# Editing a minibinder against a bacterial antibiotic biosynthesis monooxygenase

The target is a bacterial antibiotic biosynthesis monooxygenase.

Target sequence: MIARVWRGWTAPDDADRYERLLRTEILPDIAAQSGEGFRGAAVYRRPDGDDVAFMTVLRFASMDAVRRFVGTDPQEAHVPPAARALLRRFEDEAAHYDVVVDNREQ

Starting binder: NEPFDFEASKPLLKNGSVEELARLFIENFNEEESEDYYYVFSYYFVKQARRENPGASDDEAEEMFQRVSREVAEEHGLLEEFDALMRKIEAKR

In silico complex, binder last:
Amino acid sequence: MIARVWRGWTAPDDADRYERLLRTEILPDIAAQSGEGFRGAAVYRRPDGDDVAFMTVLRFASMDAVRRFVGTDPQEAHVPPAARALLRRFEDEAAHYDVVVDNREQ
Amino acid sequence: NEPFDFEASKPLLKNGSVEELARLFIENFNEEESEDYYYVFSYYFVKQARRENPGASDDEAEEMFQRVSREVAEEHGLLEEFDALMRKIEAKR
């Protein structure tokens, strides 16, 4: 199980717009396109100075599933223009973690 | 009068031509809601523009969205309102 973690920051006025775009458009598209190797998403937000920080965690069965999602370079973040327009800044790369403990279903 | 129903319109959003998407955006244009609508319509327009023009970059497709929507806004007598929205969005970048 792999967690793909990526962070971006919005202005306060754009935080709800960005969250809605993720919830209703971007994440559903990812789920539809990624197939069986995609295991779900979680998105976290918090105030962060003058910005609102977002952390997107996509879960995949394996790194092979990640590569099918992103193509040949798994570290590269692909940001839709509508999302980029809402983000003041964002990480150039996504980080990948082995999921070693997950007790949410207990 | 009523807010645009994105869920009811999802098939058109996903399958509409770039002209149909721009018209749908402008036909539902209003001062209070269209800043929110812009980002959803931009998302679908850019995807469709790249399907119709595979060589286009994401930036070129977003520029096309603004240009085509501006043409439709002019046809609908909404040019000043559209340009005001674009200034508001650009000021945030």
């Amino acid at each position: 199980m792999i967690a793909r973690v990526w962070r971006g920051w919005t202005a306060p006025d754009d935080a709800d717009r960005y969250e809605r775009l993720l919830r209703t458009e971007i994440l559903p598209d990812i789920a539809a396109q990624s197939g069986e190797g995609f295991r779900g998403a979680a998105v976290y937000r918090r105030p962060d100075g003058d910005d609102v920080a977002f952390m997107t965690v996509l879960r995949f069965a394996s790194m092979d599933a990640v590569r099918r999602f992103v193509g040949t370079d798994p570290q590269e973040a692909h940001v839709p223009p509508a999302a980029r327009a809402l983000l003041r800044r964002f990480e150039d790369e996504a980080a990948h973690y082995d999921v070693v403990v997950d007790n949410r279903e207990q | 009068n009523e807010p645009f129903d994105f869920e009811a319109s999802k098939p058109l959003l996903k399958n509409g031509s770039v002209e149909e998407l721009a018209r749908l955006f402008i036909e539902n244009f209003n001062e209070e809601e269209s800043e929110d609508y812009y980002y959803v319509f931009s998302y679908y327009f850019v995807k469709q523009a790249r399907r119709e023009n595979p060589g286009a970059s994401d930036d070129e497709a977003e520029e096309m969205f603004q240009r085509v929507s501006r043409e439709v806004a002019e046809e609908h007598g909404l040019l000043e309102e559209f340009d005001a929205l674009m200034r508001k969005i650009e000021a945030k970048r």

All structures and binding effects here are computed predictions, not laboratory measurements.

## The polar contacts and binder helix 4

Making D36Y, Y44K, K47H and D59E together in the binder greatly weakens predicted binding. In the starting design, our first parent, D36 forms salt bridges with target R17 and R20, and Y44 hydrogen-bonds to target E25. Binder K47 pairs with target D29, and binder D59 with target R84. The candidate has no reliable bound structure. Lost charge pairing is a plausible cause, but no single edit can be blamed.

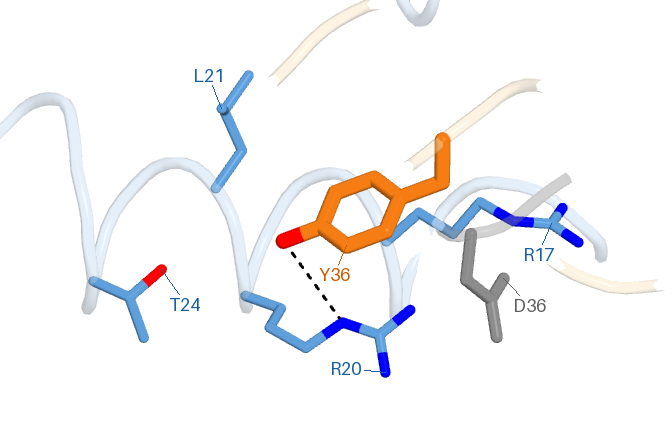
Binder edit D36Y, with the old side chain in gray, the new one in orange, and target R17, R20, L21 and T24 in blue. Here and below, any dashes link polar atoms that lie close in one sampled model; the text follows the consensus of the predictions, so the two can differ.

The D58S candidate is expected to bind about as well as the parent. Aspartate and serine both rest against target P81 from helix 4, so this contact does not seem to need a negative charge. The parent keeps D58.

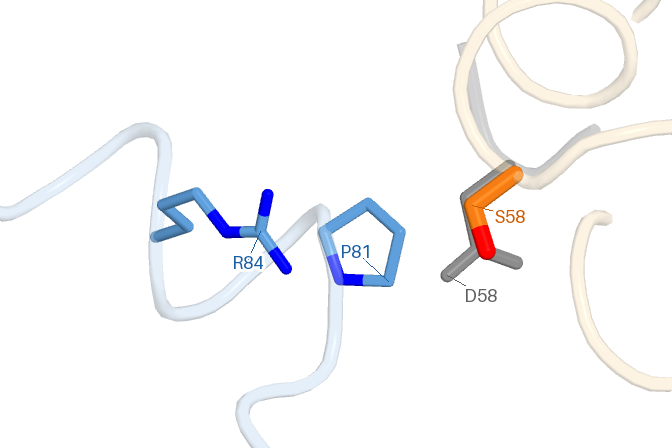
Binder edit D58S beside target P81 and R84.

## The face of binder helix 3

Next come Y39L, Y43F, K92N and R93P, which together hurt predicted binding. Binder L39 still touches target R17 and L86, but trades A85 for A82. F43 keeps the tyrosine's packing but, lacking the hydroxyl, loses the hydrogen bond to target D29. At the binder's tail, N92 gives up a salt bridge to target D14, and P93 loses a faint contact with target A85. Several of these losses could contribute, and the set is dropped.

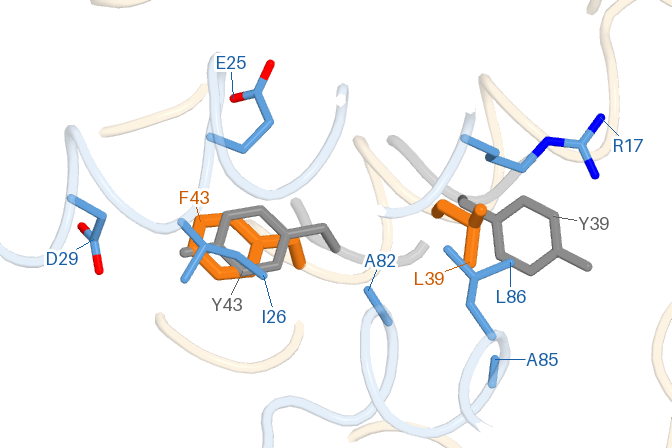
Binder edits Y43F and Y39L among target R17, E25, I26, D29, A82, A85 and L86.

With V46A, the binder is modelled to bind less strongly than the parent. Both side chains touch target P81, but alanine has two fewer methyl groups and probably covers less of the proline's nonpolar ring. Valine stays.

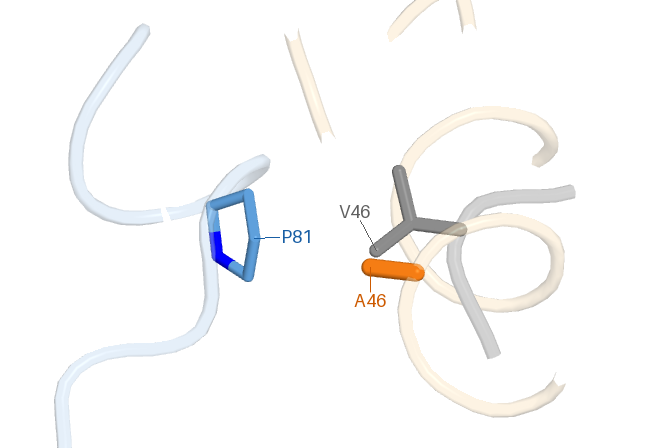
Binder edit V46A next to target P81.

The binder is then altered by D36G, Y43W, Y44R and K47L, and its predicted grip loosens sharply. Parent Y43 lies against target E25, I26, D29 and P80, where tryptophan would need more room. The other edits replace the side chains that pair with target R17, R20, E25 and D29. With no trustworthy placement for the candidate, these effects cannot be separated, and the parent stands.

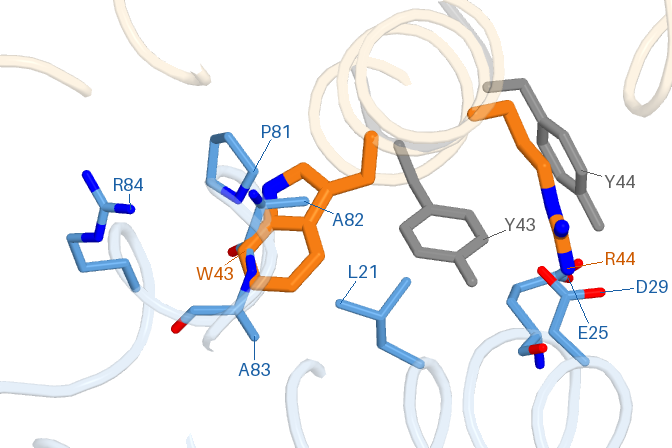
Binder edits Y43W and Y44R, overlaid on the parent's pose, near target L21, E25, D29 and P81 to R84.

Y43R alone greatly weakens predicted binding. Arginine might look like a good partner for target E25 and D29, yet no convincing complex emerges. The tyrosine also meets nonpolar target I26 and P80, which suggests that this site suits a ring with a polar tip better than a flexible, charged chain. Y43 is retained.

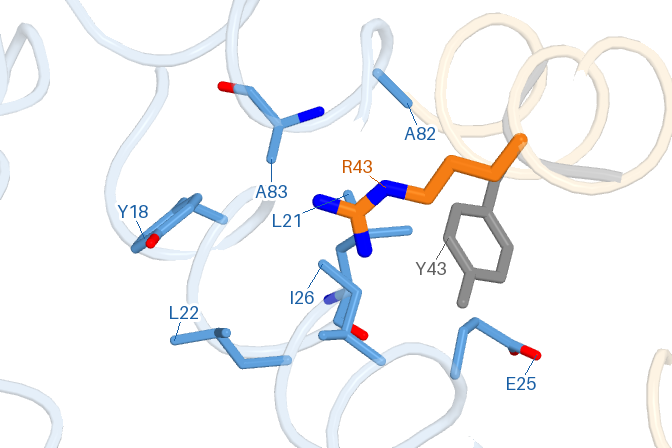
Binder edit Y43R, overlaid on the parent's pose, with target Y18, L21, L22, E25, I26, A82 and A83.

The D36Q edit is predicted to leave the binder far less able to bind. Glutamine can hydrogen-bond, but it is longer than aspartate and neutral, so it cannot reproduce the salt bridges to target R17 and R20. The bound arrangement becomes uncertain, as it did in the candidates carrying tyrosine or glycine here. The simplest inference is that these arginines need an acidic partner, and D36 stays.

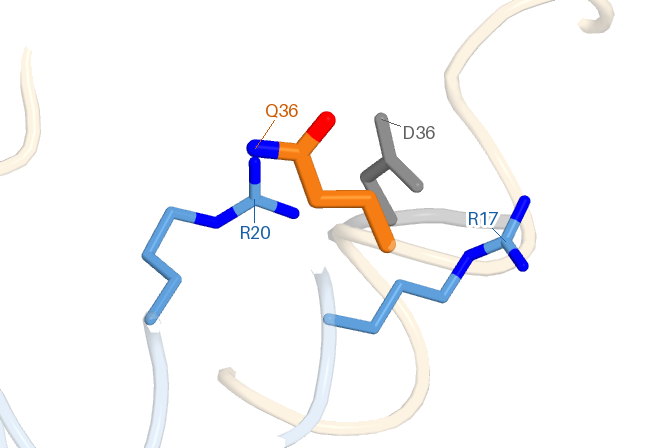
Binder edit D36Q, overlaid on the parent's pose, facing target R17 and R20.

## Around target P81, A85 and R17

The next edit, E62Q, helps predicted binding. The glutamate on binder helix 4 only grazes target P81 and A85, whereas glutamine settles against P81. The two side chains are nearly the same size, so the gain may come from removing a charge beside a nonpolar surface. This candidate becomes the parent.

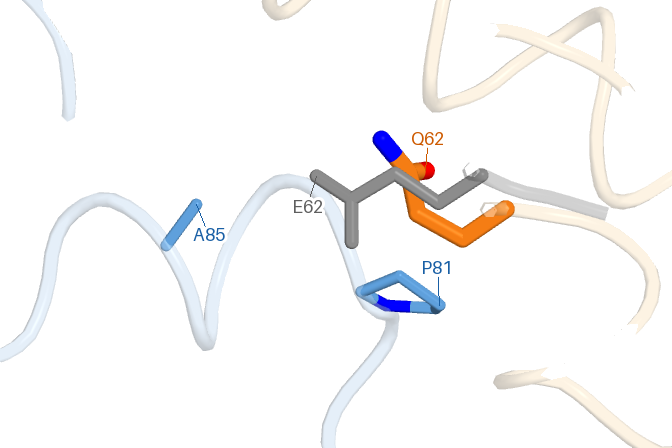
Binder edit E62Q near target P81 and A85.

A candidate carrying K10R, E35H, Y43I and R93Y is computed to bind far less strongly than the new parent. Before these edits, binder K10 forms a salt bridge with target E25, binder E35 forms one with target R17, and binder R93 skims target R84 and A85. Afterward, the binder cannot be placed with confidence. Losing the Y43 ring would fit the Y43R result, but the other edits may matter too. None is kept.

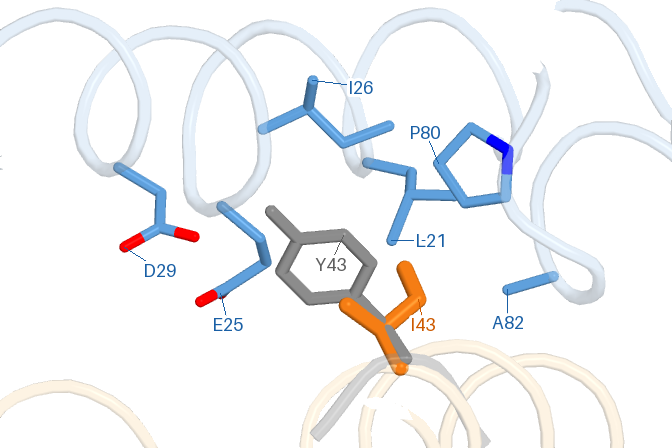
Binder edit Y43I, overlaid on the parent's pose, among target L21, E25, I26, D29, P80 and A82.

Y39L now comes on its own, and the modelled grip loosens. Tyrosine lies across target R17, A85 and L86, while leucine again reaches A82 in place of A85. The broad ring probably covers this patch better, including the nonpolar stem of the arginine. The parent is unchanged.

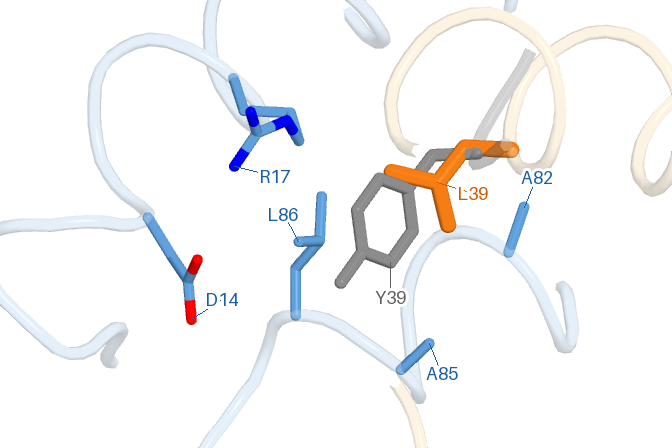
Binder edit Y39L with target D14, R17, A82, A85 and L86.

Combining P3K, K14Q, E35W and Y39L strengthens predicted binding. Binder E35 had a salt bridge to target R17, but also sat near the like charge of target D14. W35 gives up both and spreads over target R17, A85 and L86, so it may supply the A85 coverage that L39 lacks.

Binder K3 makes no lasting contact, and Q14 only brushes the target. Elsewhere, binder Y44 gains packing with target D29, binder Y43 loses it with target E25, and binder K92 no longer engages target D14 or R17. All four edits enter the parent, including one that was harmful alone, although this candidate cannot show which is responsible for the gain.

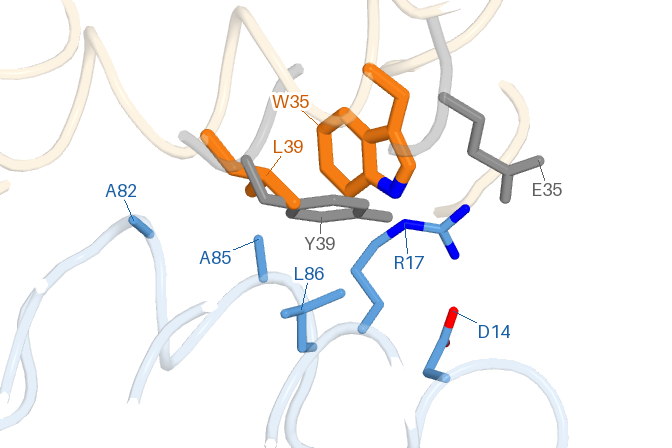
Binder edits Y39L and E35W beside target D14, R17, A82, A85 and L86.

E31P is expected to leave the binder about as able to bind as before. Neither residue makes a stable target contact from this loop, which apparently tolerates proline's restricted backbone. The edit is not carried forward.

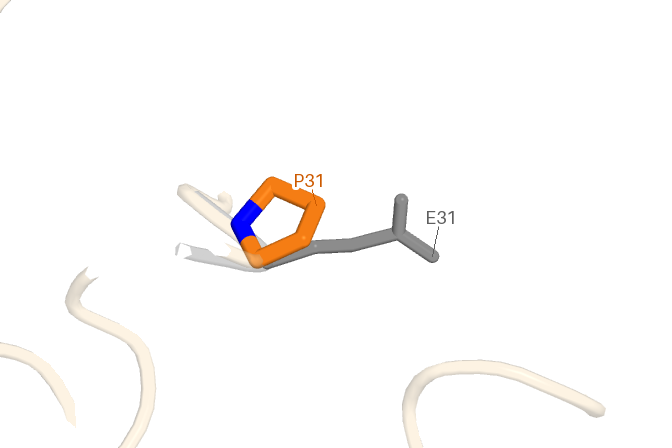
Binder edit E31P, with no target residue near enough to show.

The reversal W35E hurts predicted binding. Glutamate restores the salt bridge to target R17 but loses the tryptophan's packing on target R17, A85 and L86, and binder K92 again sits near the like-charged R17. This isolates position 35: at least alongside L39, a large aromatic surface appears to be worth more than the charge pair. W35 stays.

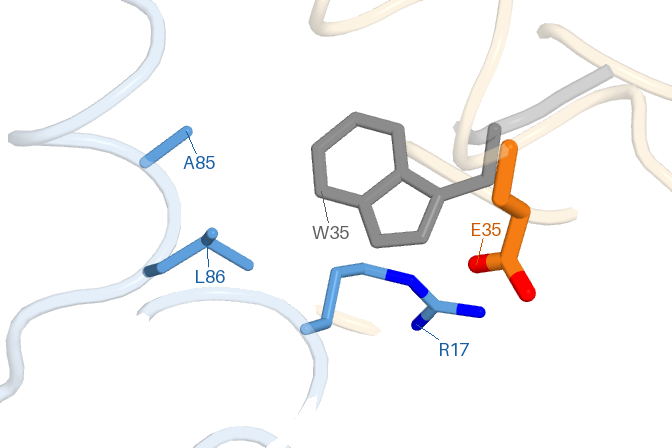
Binder edit W35E with target R17, A85 and L86.

## Along target E25 and D29, and across to P81

The Q14T candidate is predicted to bind about as strongly as the parent. From binder helix 1, glutamine lightly touches target P28, D29, A32 and Q33, while threonine just reaches D29. Binder Y44 also loses its packing on target D29. These contacts seem to contribute little, and the parent keeps Q14.

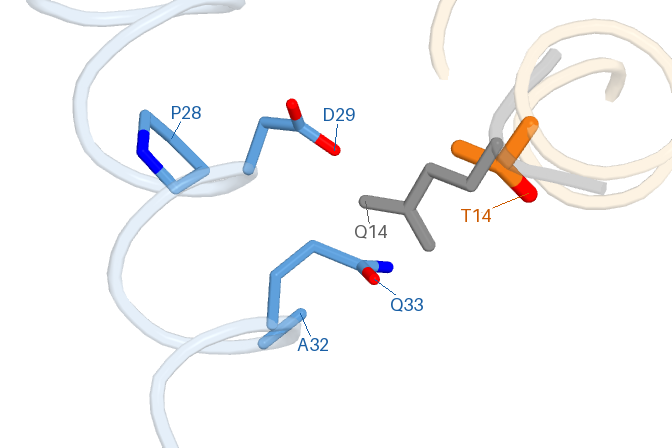
Binder edit Q14T near target P28, D29, A32 and Q33.

Altering the binder by V40H loosens its computed grip substantially. Valine sits against target E25. Histidine keeps that contact, hydrogen-bonds to E25 and reaches target L21, which sounds attractive. However, binder K10 loses its salt bridge to target E25, and binder L39 and Y44 lose packing on target R17 and D29, respectively. The larger, more polar ring probably disturbs its neighbors at a cost its own contacts cannot repay. V40 remains.

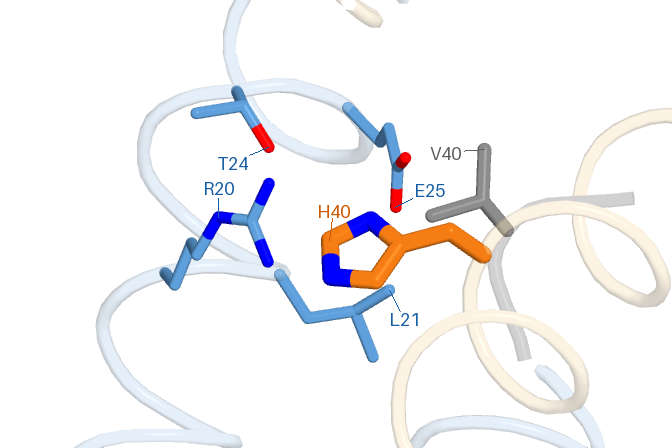
Binder edit V40H among target R20, L21, T24 and E25.

Q62L in the binder strengthens predicted binding and joins the parent. The contacts do not explain this, since leucine only grazes target P81, where glutamine packed against it. The progression from glutamate to glutamine to leucine suggests that lower polarity suits the position, perhaps through an effect on the binder's own helix.

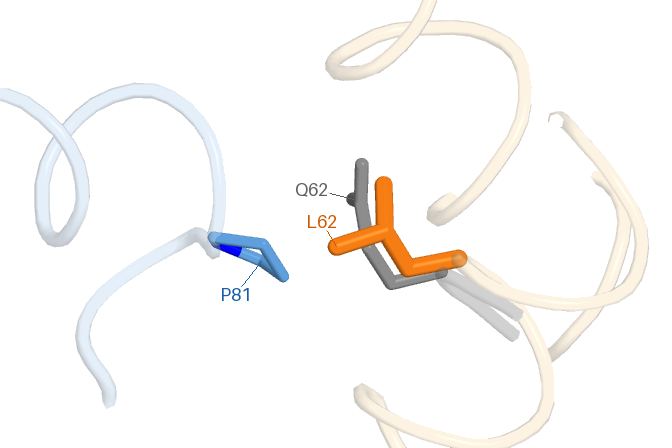
Binder edit Q62L beside target P81.

Together, L39W, V46Y, K47T and R50N are expected to leave the binder much less able to bind. Large rings replace the side chains facing target R17, A82 and L86 (binder L39) and target P81 (binder V46). Threonine cannot keep the salt bridge from K47 to target D29, while R50 had only a glancing contact with target H78. No dependable complex is predicted, so crowding and lost charge pairing are only possible causes. The set is discarded.

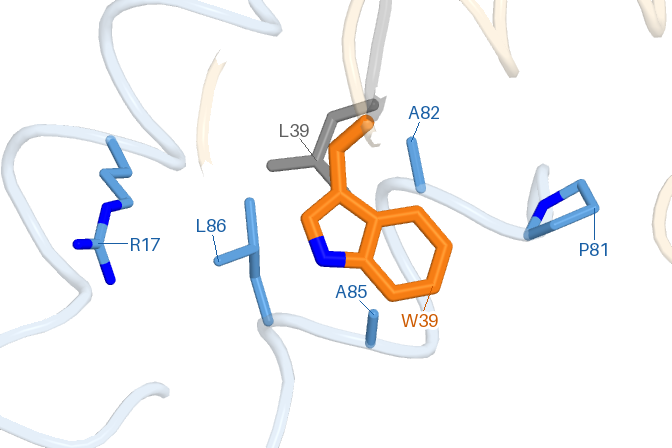
Binder edit L39W with target R17, P81, A82, A85 and L86.

The Y44T edit hurts predicted binding. Tyrosine hydrogen-bonds to target E25 and lies against both E25 and D29. Threonine also has a hydroxyl but scarcely reaches E25, so length and ring surface probably matter. Binder Y43 regains packing on target E25 and binder K92 its salt bridge to target D14, but these evidently do not compensate. Y44 stays.

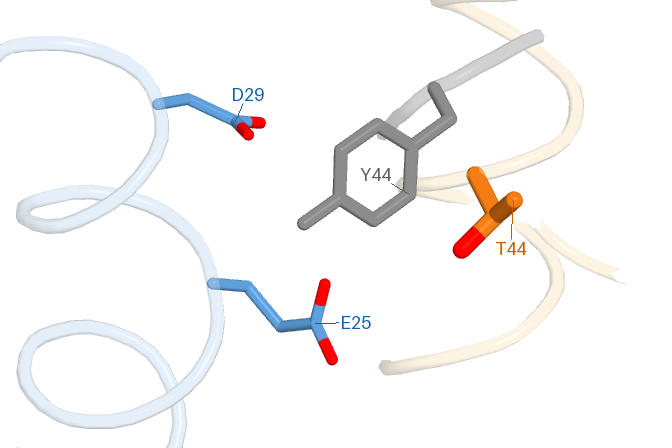
Binder edit Y44T facing target E25 and D29.

## The whole interface

The best design is the Q62L candidate, which differs from the start by P3K, K14Q, E35W, Y39L and E62L. It is predicted to bind far better than the starting design, with a confidently modelled interface.

Final binder: NEKFDFEASKPLLQNGSVEELARLFIENFNEEESWDYYLVFSYYFVKQARRENPGASDDEALEMFQRVSREVAEEHGLLEEFDALMRKIEAKR

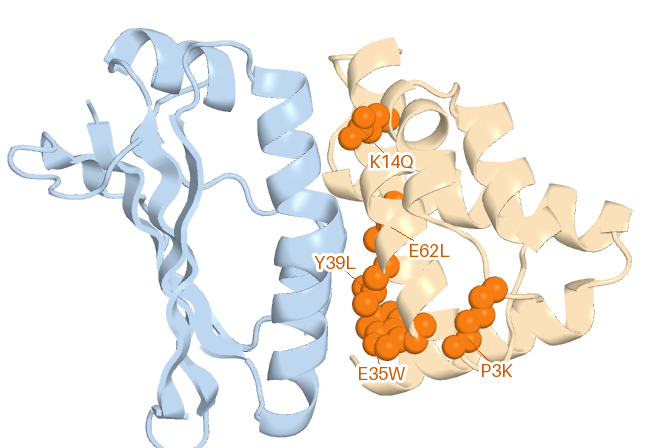
The final complex, with the target in pale blue, the binder in pale orange, and side chains that differ from the start as orange spheres.

The predictions favor an interface carried by binder helix 3, with charges matched to the target: an acidic D36 for target R17 and R20, and a basic K47 for target D29, supported by K10 from helix 1 for target E25. Of these, only D36 is tested alone. They also favor tyrosines at binder positions 43 and 44, which combine ring packing with hydrogen bonds to target D29 and E25, respectively.

Over target R17, A85 and L86, broad nonpolar coverage is preferred, notably from binder W35. Leucine at binder position 39 works beside it, although tyrosine does better when position 35 is glutamate, and Y39 is never tried with W35. Near target P81, the predictions prefer valine to alanine at binder position 46, and leucine to glutamine or glutamate at 62. Binder positions 14, 31 and 58 tolerate the single edits tried.

The predictions argue against replacing the binder's D36 with a neutral residue, putting arginine at 43, shortening the side chains at 44 or 46, or swapping the compact V40 for histidine, whose new hydrogen bond comes with the loss of neighboring contacts.